# A nanobody against a DUF3343 domain-containing protein

The target, a DUF3343 domain-containing protein from a Nitrospinota bacterium: MSLCIAVFETTHETLRAEDFFRARDVKFRPVLKPRKIGSACRMALQFDCGEMEKALAAVGDGALSLMAFYRKDEDEWVKTYAR

The starting nanobody: QVQLVESGGGLAKPGGSLRLSCVATGTIRRMIIMGWYRQAPGKDRELVAEIAIGGSTNYADSVKGRFTISRDDAKNAVYLQMSDLKSEDTAVYYCNINARLARSPSYDAYDYWGQGTRVTVSS

Co-folded model of the target and the binder:
Amino acid sequence: MSLCIAVFETTHETLRAEDFFRARDVKFRPVLKPRKIGSACRMALQFDCGEMEKALAAVGDGALSLMAFYRKDEDEWVKTYAR
Amino acid sequence: QVQLVESGGGLAKPGGSLRLSCVATGTIRRMIIMGWYRQAPGKDRELVAEIAIGGSTNYADSVKGRFTISRDDAKNAVYLQMSDLKSEDTAVYYCNINARLARSPSYDAYDYWGQGTRVTVSS
Repeated sequence: MSLCIAVFETTHETLRAEDFFRARDVKFRPVLKPRKIGSACRMALQFDCGEMEKALAAVGDGALSLMAFYRKDEDEWVKTYAR
Repeated sequence: QVQLVESGGGLAKPGGSLRLSCVATGTIRRMIIMGWYRQAPGKDRELVAEIAIGGSTNYADSVKGRFTISRDDAKNAVYLQMSDLKSEDTAVYYCNINARLARSPSYDAYDYWGQGTRVTVSS
């Protein structure tokens, strides 16, 4: 089990993304964005990295302003996809 | 509009405890992030603790293990349980709530701030 987060440009987009994640049956939890990840948004959507393809599809469905996906690697966050 | 009512501040001795409460009034659809900030005389305002709608929390290093943030969405409330108080905790504490308003079709969320409650820790 690997921990991933989706980081969007704004809180507005993060909240909109929840609806699209649900539509694609991506299990997620809204979380505080890690401080080390630069962004105006205070929020991110946490999900299992095994659901990455469904999460990307959800981003596409809503044309969401995704900044990046990150995977937790020990004590660091590693960018695994960016637009 | 939304108003925040803070309570629970006051005078404490070192090693003591206080519980801060903040209740939002108004028509709120969803509280997204809630938190506590503090400002000591001559210093910048700093984050103390915050909690997201999913339950994820973040604490300032100086309060980890001593303070606990919690939320009660049914009451539109956020709490800060402060234990093992130190003189360095003396400050005005401000409640912050980021929320979507009822009847708004927008996904926008707005920040609301309390007026502050004073906490004084002295021997």

The site on the target has a helical part (Thr11, His12, Leu15, Arg16, Glu18, Asp19), a strand part (Arg29 to Leu32, plus Met43) and two loop residues, Arg35 and Arg42. Numbering runs sequentially along each chain and follows no antibody scheme.

Every structure and outcome here is computed, and none is measured. Each variant is built on the best design so far, called the working design, and compared with it. Mutations are always in the binder.

## The target's strands and their surroundings

I33L/E50V changes two residues that rest against target Leu32. Binder Ile33 also contacts target Arg42, with which binder Glu50 forms a salt bridge. The pair is predicted to be highly detrimental to binding, and no reliable pose emerges. Losing the charge pair is a plausible cause, but the reshaped side chain at position 33 may also contribute.

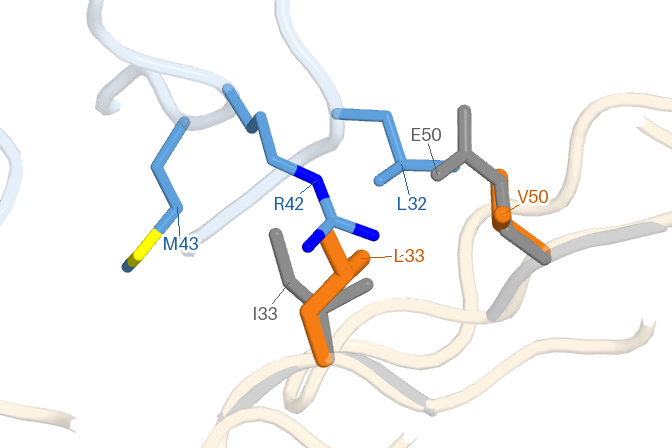
I33L/E50V is laid onto the earlier pose beside target Leu32, Arg42 and Met43, with old side chains gray, new ones orange and target residues blue. The close-ups each come from a single predicted structure, whose polar contacts are dashed; the text follows the consensus of the predictions, so the two can differ.

Y59R replaces a CDR2 tyrosine that has no lasting contact with the target. Following this mutation, the binder is expected to bind about as strongly as before. The arginine finds no partner either, which probably explains the indifference, and it is not adopted.

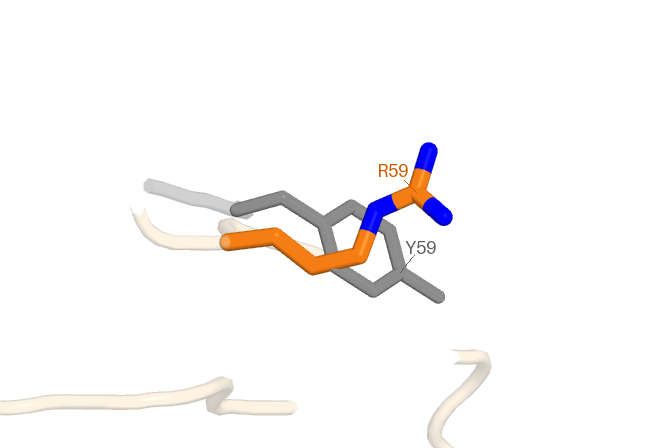
Y59R is shown with no target residue near enough to draw.

S56P removes a CDR2 serine that lies against target Val31 and hydrogen-bonds to the backbone of target Leu32. It leaves the modelled hold far looser, with no dependable placement of the binder. Proline has no hydrogen-bond donor and restricts the backbone, and either property could be responsible.

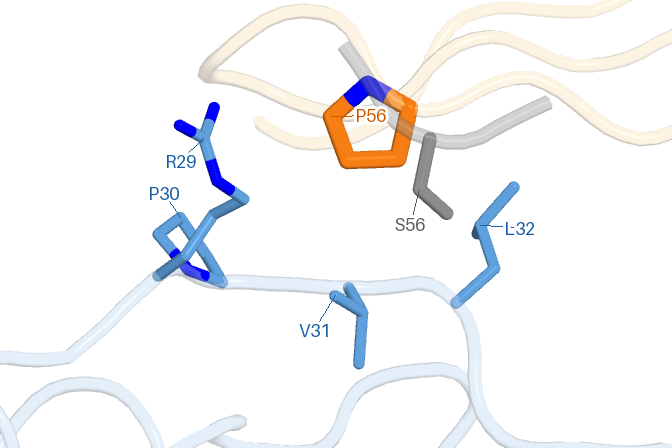
S56P is shown with target Arg29, Pro30, Val31 and Leu32.

G54W puts tryptophan in place of a glycine whose backbone hydrogen-bonds to target Arg29. In the prediction, it seems to hurt binding. The tryptophan contacts target Pro30, Val31, Leu32 and Met43 and bonds to the Pro30 backbone, while binder Ser56, Tyr107 and Asp108 also gain contacts. However, the Arg29 bond disappears, as do binder Arg30's salt bridge to target Glu18 and binder Ile32's contact with target Leu15. The large ring may buy its contacts by shifting the binder away from more useful ones.

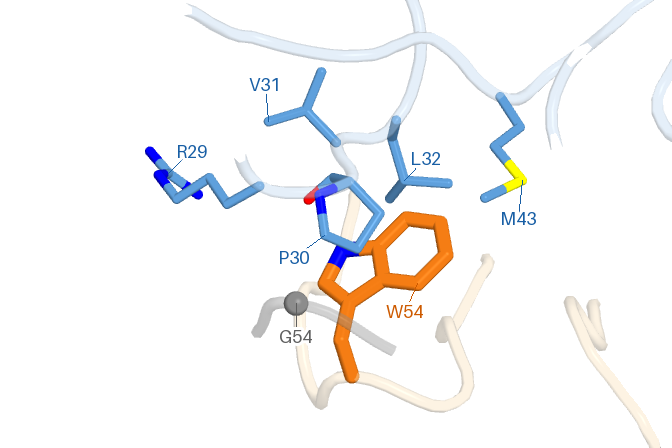
G54W is shown with target Arg29 to Leu32 and Met43.

R30L/I33N alters CDR1, where Arg30 pairs with target Glu18 while lying near the like charge of target Arg22, and Ile33 contacts target Leu32 and Arg42. The computed verdict is that binding suffers greatly. No convincing complex forms, and this variant alone cannot separate the loss of a salt bridge from the loss of nonpolar packing.

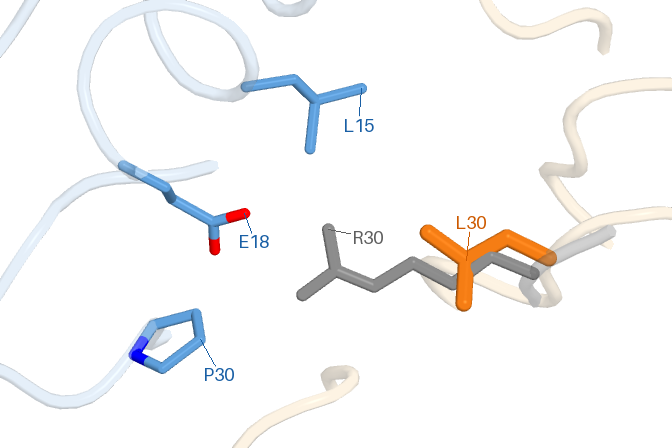
R30L is laid onto the earlier pose near target Leu15, Glu18 and Pro30.

A52S adds a hydroxyl to an alanine nestled against target Val31 and Leu32. Applied to this binder, it is predicted to be detrimental. The serine keeps both contacts and adds a hydrogen bond to the backbone of target Pro30. That bond may not repay the cost of moving a hydroxyl out of water and next to nonpolar residues.

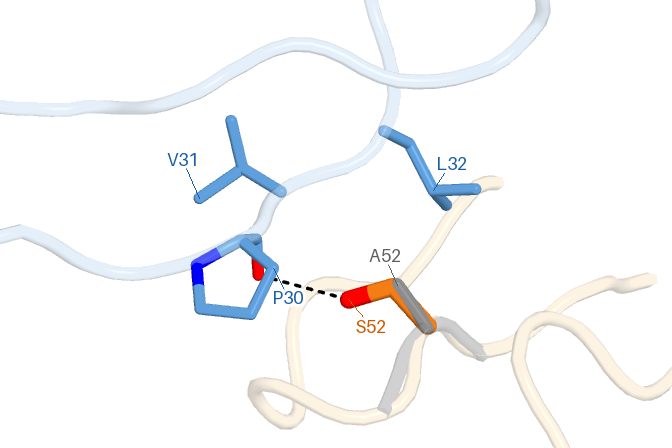
A52S is shown with target Pro30, Val31 and Leu32.

S56I returns to the serine that meets target Val31 and the Leu32 backbone. With this change, predicted binding is much weaker and the pose is unresolved. Isoleucine and proline both lack the hydroxyl, which suggests that a small hydrogen-bonding side chain matters here.

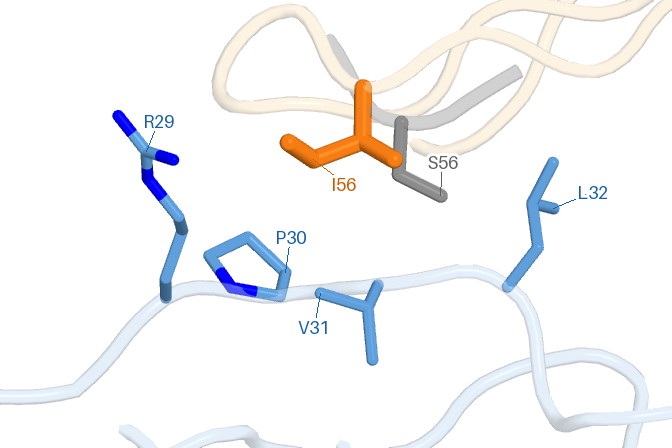
S56I is shown with the target strand from Arg29 to Leu32.

## The helical patch and the neighboring strands

I51W/Y107K changes Ile51, which only grazes target Leu32, and the CDR3 residue Tyr107, which lies across target His12, Leu15 and Arg16 and hydrogen-bonds to target Asp19. The pair leaves the computed hold much looser, without a trustworthy pose. Lysine gives up the ring and could bring positive charge near Arg16, though the bulky tryptophan might also disturb CDR2.

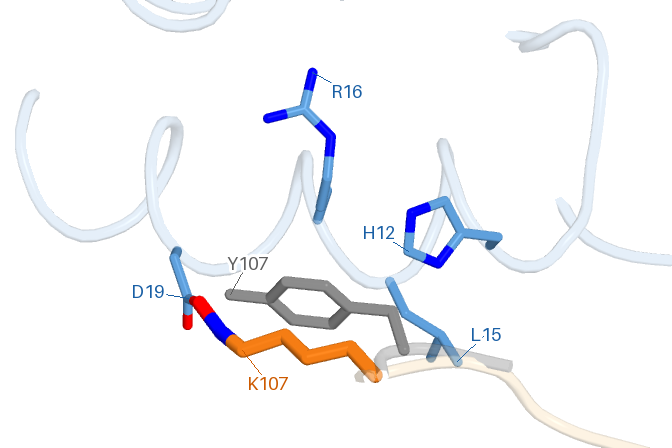
Y107K is shown with target His12, Leu15, Arg16 and Asp19.

I33N now appears alone, replacing the isoleucine against target Leu32 and Arg42. It seems to hurt predicted binding severely, and the binder has no settled position. This mutation is therefore enough to cause a loss like that of R30L/I33N, probably because a polar amide suits neither leucine nor the aliphatic stem of arginine. The effect of R30L remains unknown.

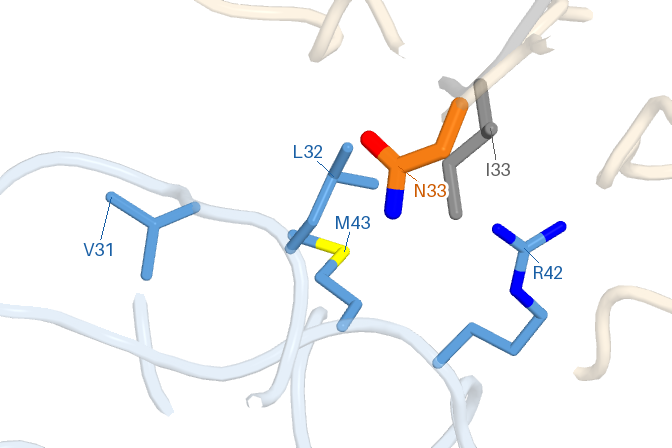
I33N is shown with target Val31, Leu32, Arg42 and Met43.

Y107G strips away the side chain that spans target His12, Leu15 and Arg16 and reaches Asp19. The prediction points to a large loss of binding, with no well-defined complex. The tyrosine appears to be an anchor, although glycine may also make the loop more flexible.

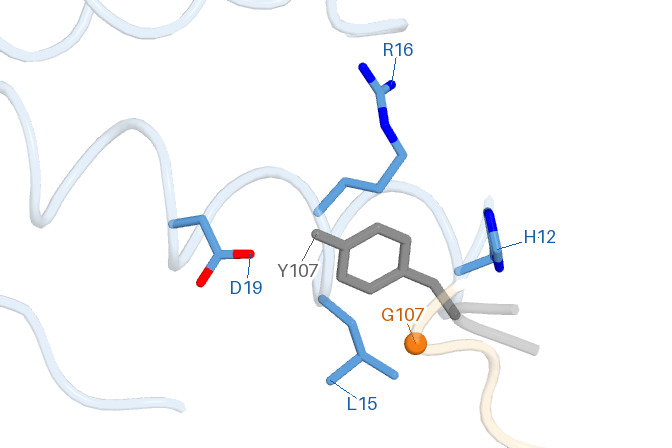
Y107G is shown with target His12, Leu15, Arg16 and Asp19.

N98L replaces a CDR3 asparagine that only brushes target Thr11 and Arg42. It is predicted to be beneficial for binding and enters the working design. The leucine touches the same residues just as lightly. Elsewhere, binder Tyr107 settles against target Asp19, and binder Arg100 leaves target Leu15. These contacts do not clearly explain the gain, which might come from a change in loop shape.

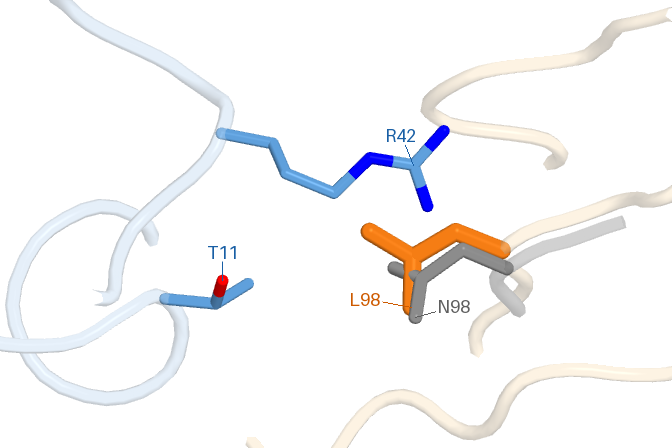
N98L is shown with target Thr11 and Arg42.

G54Y/D108L changes the glycine bonded to target Arg29 and an aspartate at the edge of target His12. Following these mutations, the binder is expected to bind far more weakly. The new tyrosine meets target Arg29 and Pro30, the leucine stays marginal, and binder Ile33, Ser56 and Asn58 gain contacts. Yet the Arg29 hydrogen bond goes, binder Ala52 leaves target Val31, and binder Tyr107 loses target His12 and its bond to Asp19. As with G54W, bulk may displace the binder, but D108L could share the blame.

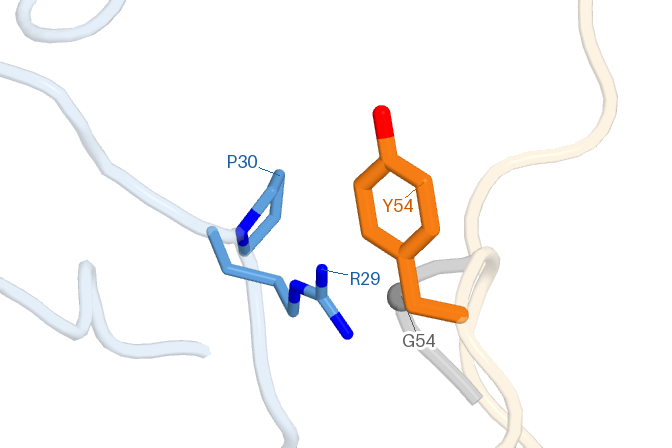
G54Y is shown with target Arg29 and Pro30.

I32T/Y107W alters Ile32, which contacts target Leu15 and Met43, along with the tyrosine on the helical patch. It leaves the predicted hold looser. The threonine keeps only Met43. The tryptophan contacts target His12 and Arg16 and bonds to His12 through its backbone, but misses Leu15 and Asp19. New contacts elsewhere with target Leu32, Arg35 and Met43 apparently do not compensate, and either mutation could be at fault.

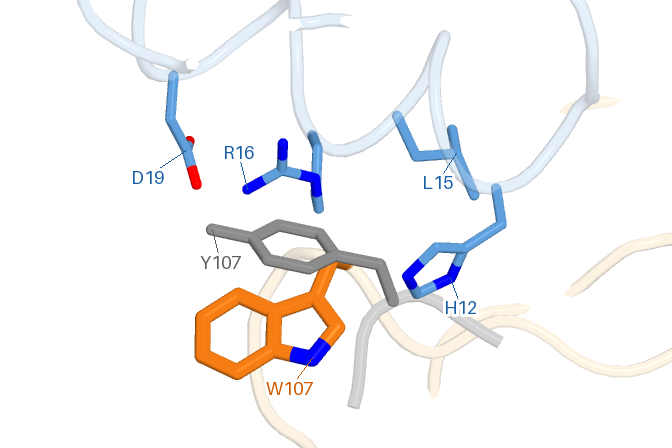
Y107W is shown with target His12, Leu15, Arg16 and Asp19.

G54N/Y107S changes both the glycine at target Arg29 and the tyrosine across the target's helical patch. In the model, it seems to hurt binding badly, and no credible pose remains. Loss of the ring would fit the Y107G result, while the asparagine's share cannot be determined.

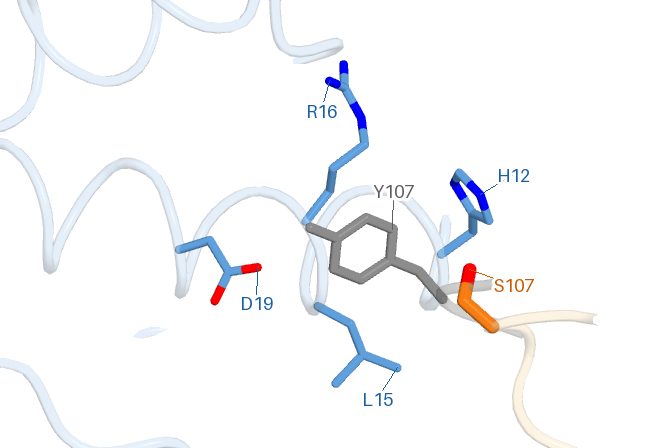
Y107S is laid onto the earlier pose beside target His12, Leu15, Arg16 and Asp19.

## CDR3 and target Leu15

M34A/R100I replaces two residues, in CDR1 and CDR3, that make no consistent target contact in the working design. The computed verdict is that it helps binding, and both mutations are carried forward. Binder Ala34 stays out of contact, while Ile100 rests on target Leu15 as binder Ile32 releases it. A nonpolar partner plausibly suits that leucine, but an indirect effect of M34A cannot be excluded.

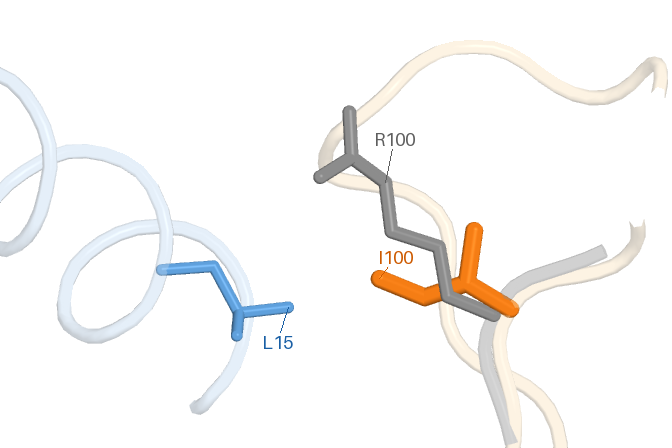
R100I is shown with target Leu15.

Y107G/A109P removes the tyrosine covering target His12, Leu15, Arg16 and Asp19 and changes an alanine that skims target Thr11 and Leu15. The pair is predicted to be strongly detrimental to binding. The proline gains packing against Leu15, but the glycine holds nothing and binder Ile100 loses Leu15. The missing ring is the likely cause, given the result of Y107G alone.

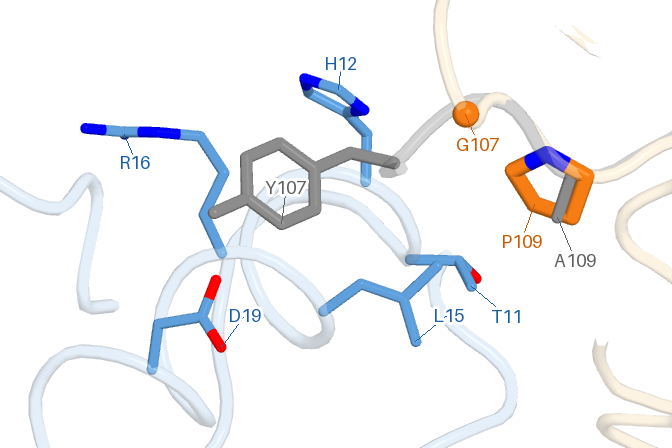
Y107G/A109P is shown with target Thr11, His12, Leu15, Arg16 and Asp19.

## Target Arg42 and the rim of the site

R103D reverses the charge of a CDR3 residue with no stable target contact. Afterward, modelled binding is about as strong as before, and the working design keeps its arginine. The aspartate is equally unengaged, so charge here appears to matter little.

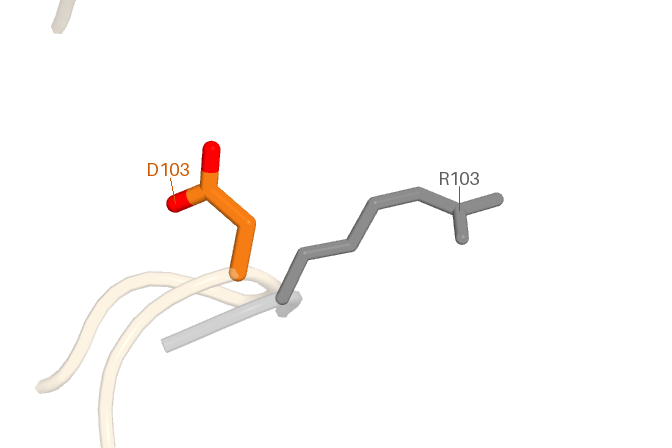
R103D is shown with no target residue within drawing range.

G55E/D111R changes a glycine that lightly touches target Arg29 and an aspartate that forms a salt bridge with target Arg42. It leaves the expected hold far looser, and the binder cannot be placed with confidence. Turning attraction to Arg42 into repulsion is a reasonable explanation, though neither mutation is tested alone.

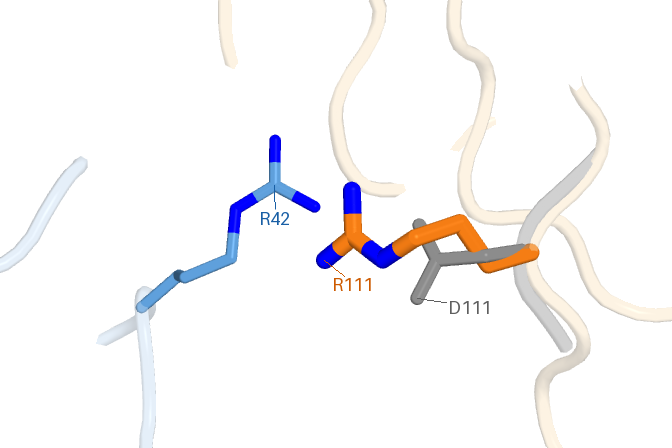
D111R is laid onto the earlier pose beside target Arg42.

G55F puts an aromatic ring on that same glycine near target Arg29. By prediction it seems binding-neutral, and it is not kept. The phenylalanine still only skims Arg29, suggesting that this position has room for bulk but little to gain from it.

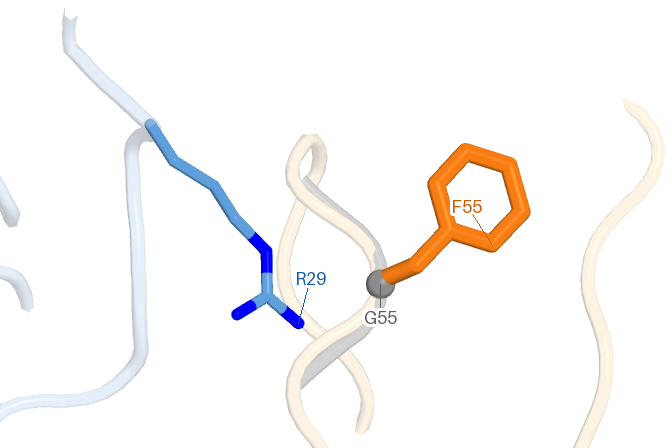
G55F is shown with target Arg29.

## The whole interface

The best design overall carries M34A/N98L/R100I: QVQLVESGGGLAKPGGSLRLSCVATGTIRRMIIAGWYRQAPGKDRELVAEIAIGGSTNYADSVKGRFTISRDDAKNAVYLQMSDLKSEDTAVYYCNILAILARSPSYDAYDYWGQGTRVTVSS

Its predicted binding is far better than that of the starting nanobody, although the modelled interface is only moderately confident.

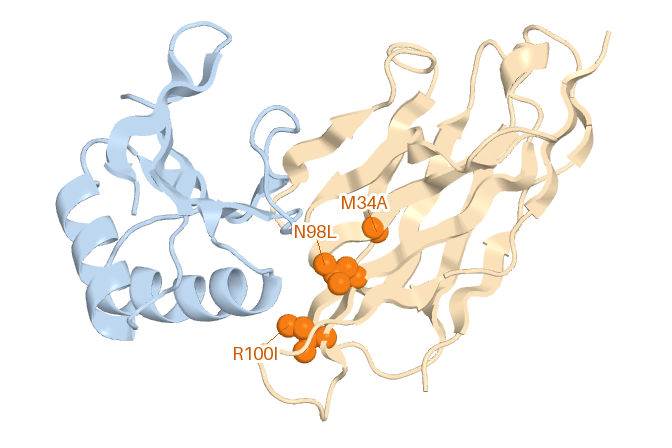
The final complex is shown with the target pale blue, the binder pale orange and side chains that differ from the start as orange spheres.

On the target's helical patch, the predictions favor tyrosine at binder position 107, with a ring to cover His12, Leu15 and Arg16 and a hydroxyl to reach Asp19. They also favor leucine at binder position 98 and, in company with Ala34, isoleucine at 100 against target Leu15. Binder Arg30 keeps its salt bridge to target Glu18, though its value is not isolated.

Along the target's strands, they favor nonpolar Ile33 and a compact CDR2 in the binder: Ala52 for close packing, Gly54 for backbone hydrogen bonds to target Arg29 and Pro30, and Ser56 for its bond to the target Leu32 backbone. The target's loop arginines appear to want acidic and polar partners. Binder Glu50 pairs with both Arg35 and Arg42, while binder Asp111 pairs with Arg42 and binder Asn96 hydrogen-bonds to it.

The predictions argue against polar replacements at binder positions 33 and 52, bulk at 54, loss of Ser56 or Tyr107, and probably removal of the acids facing target Arg42. A new contact is a poor guide to improvement unless it is weighed against the contacts it displaces.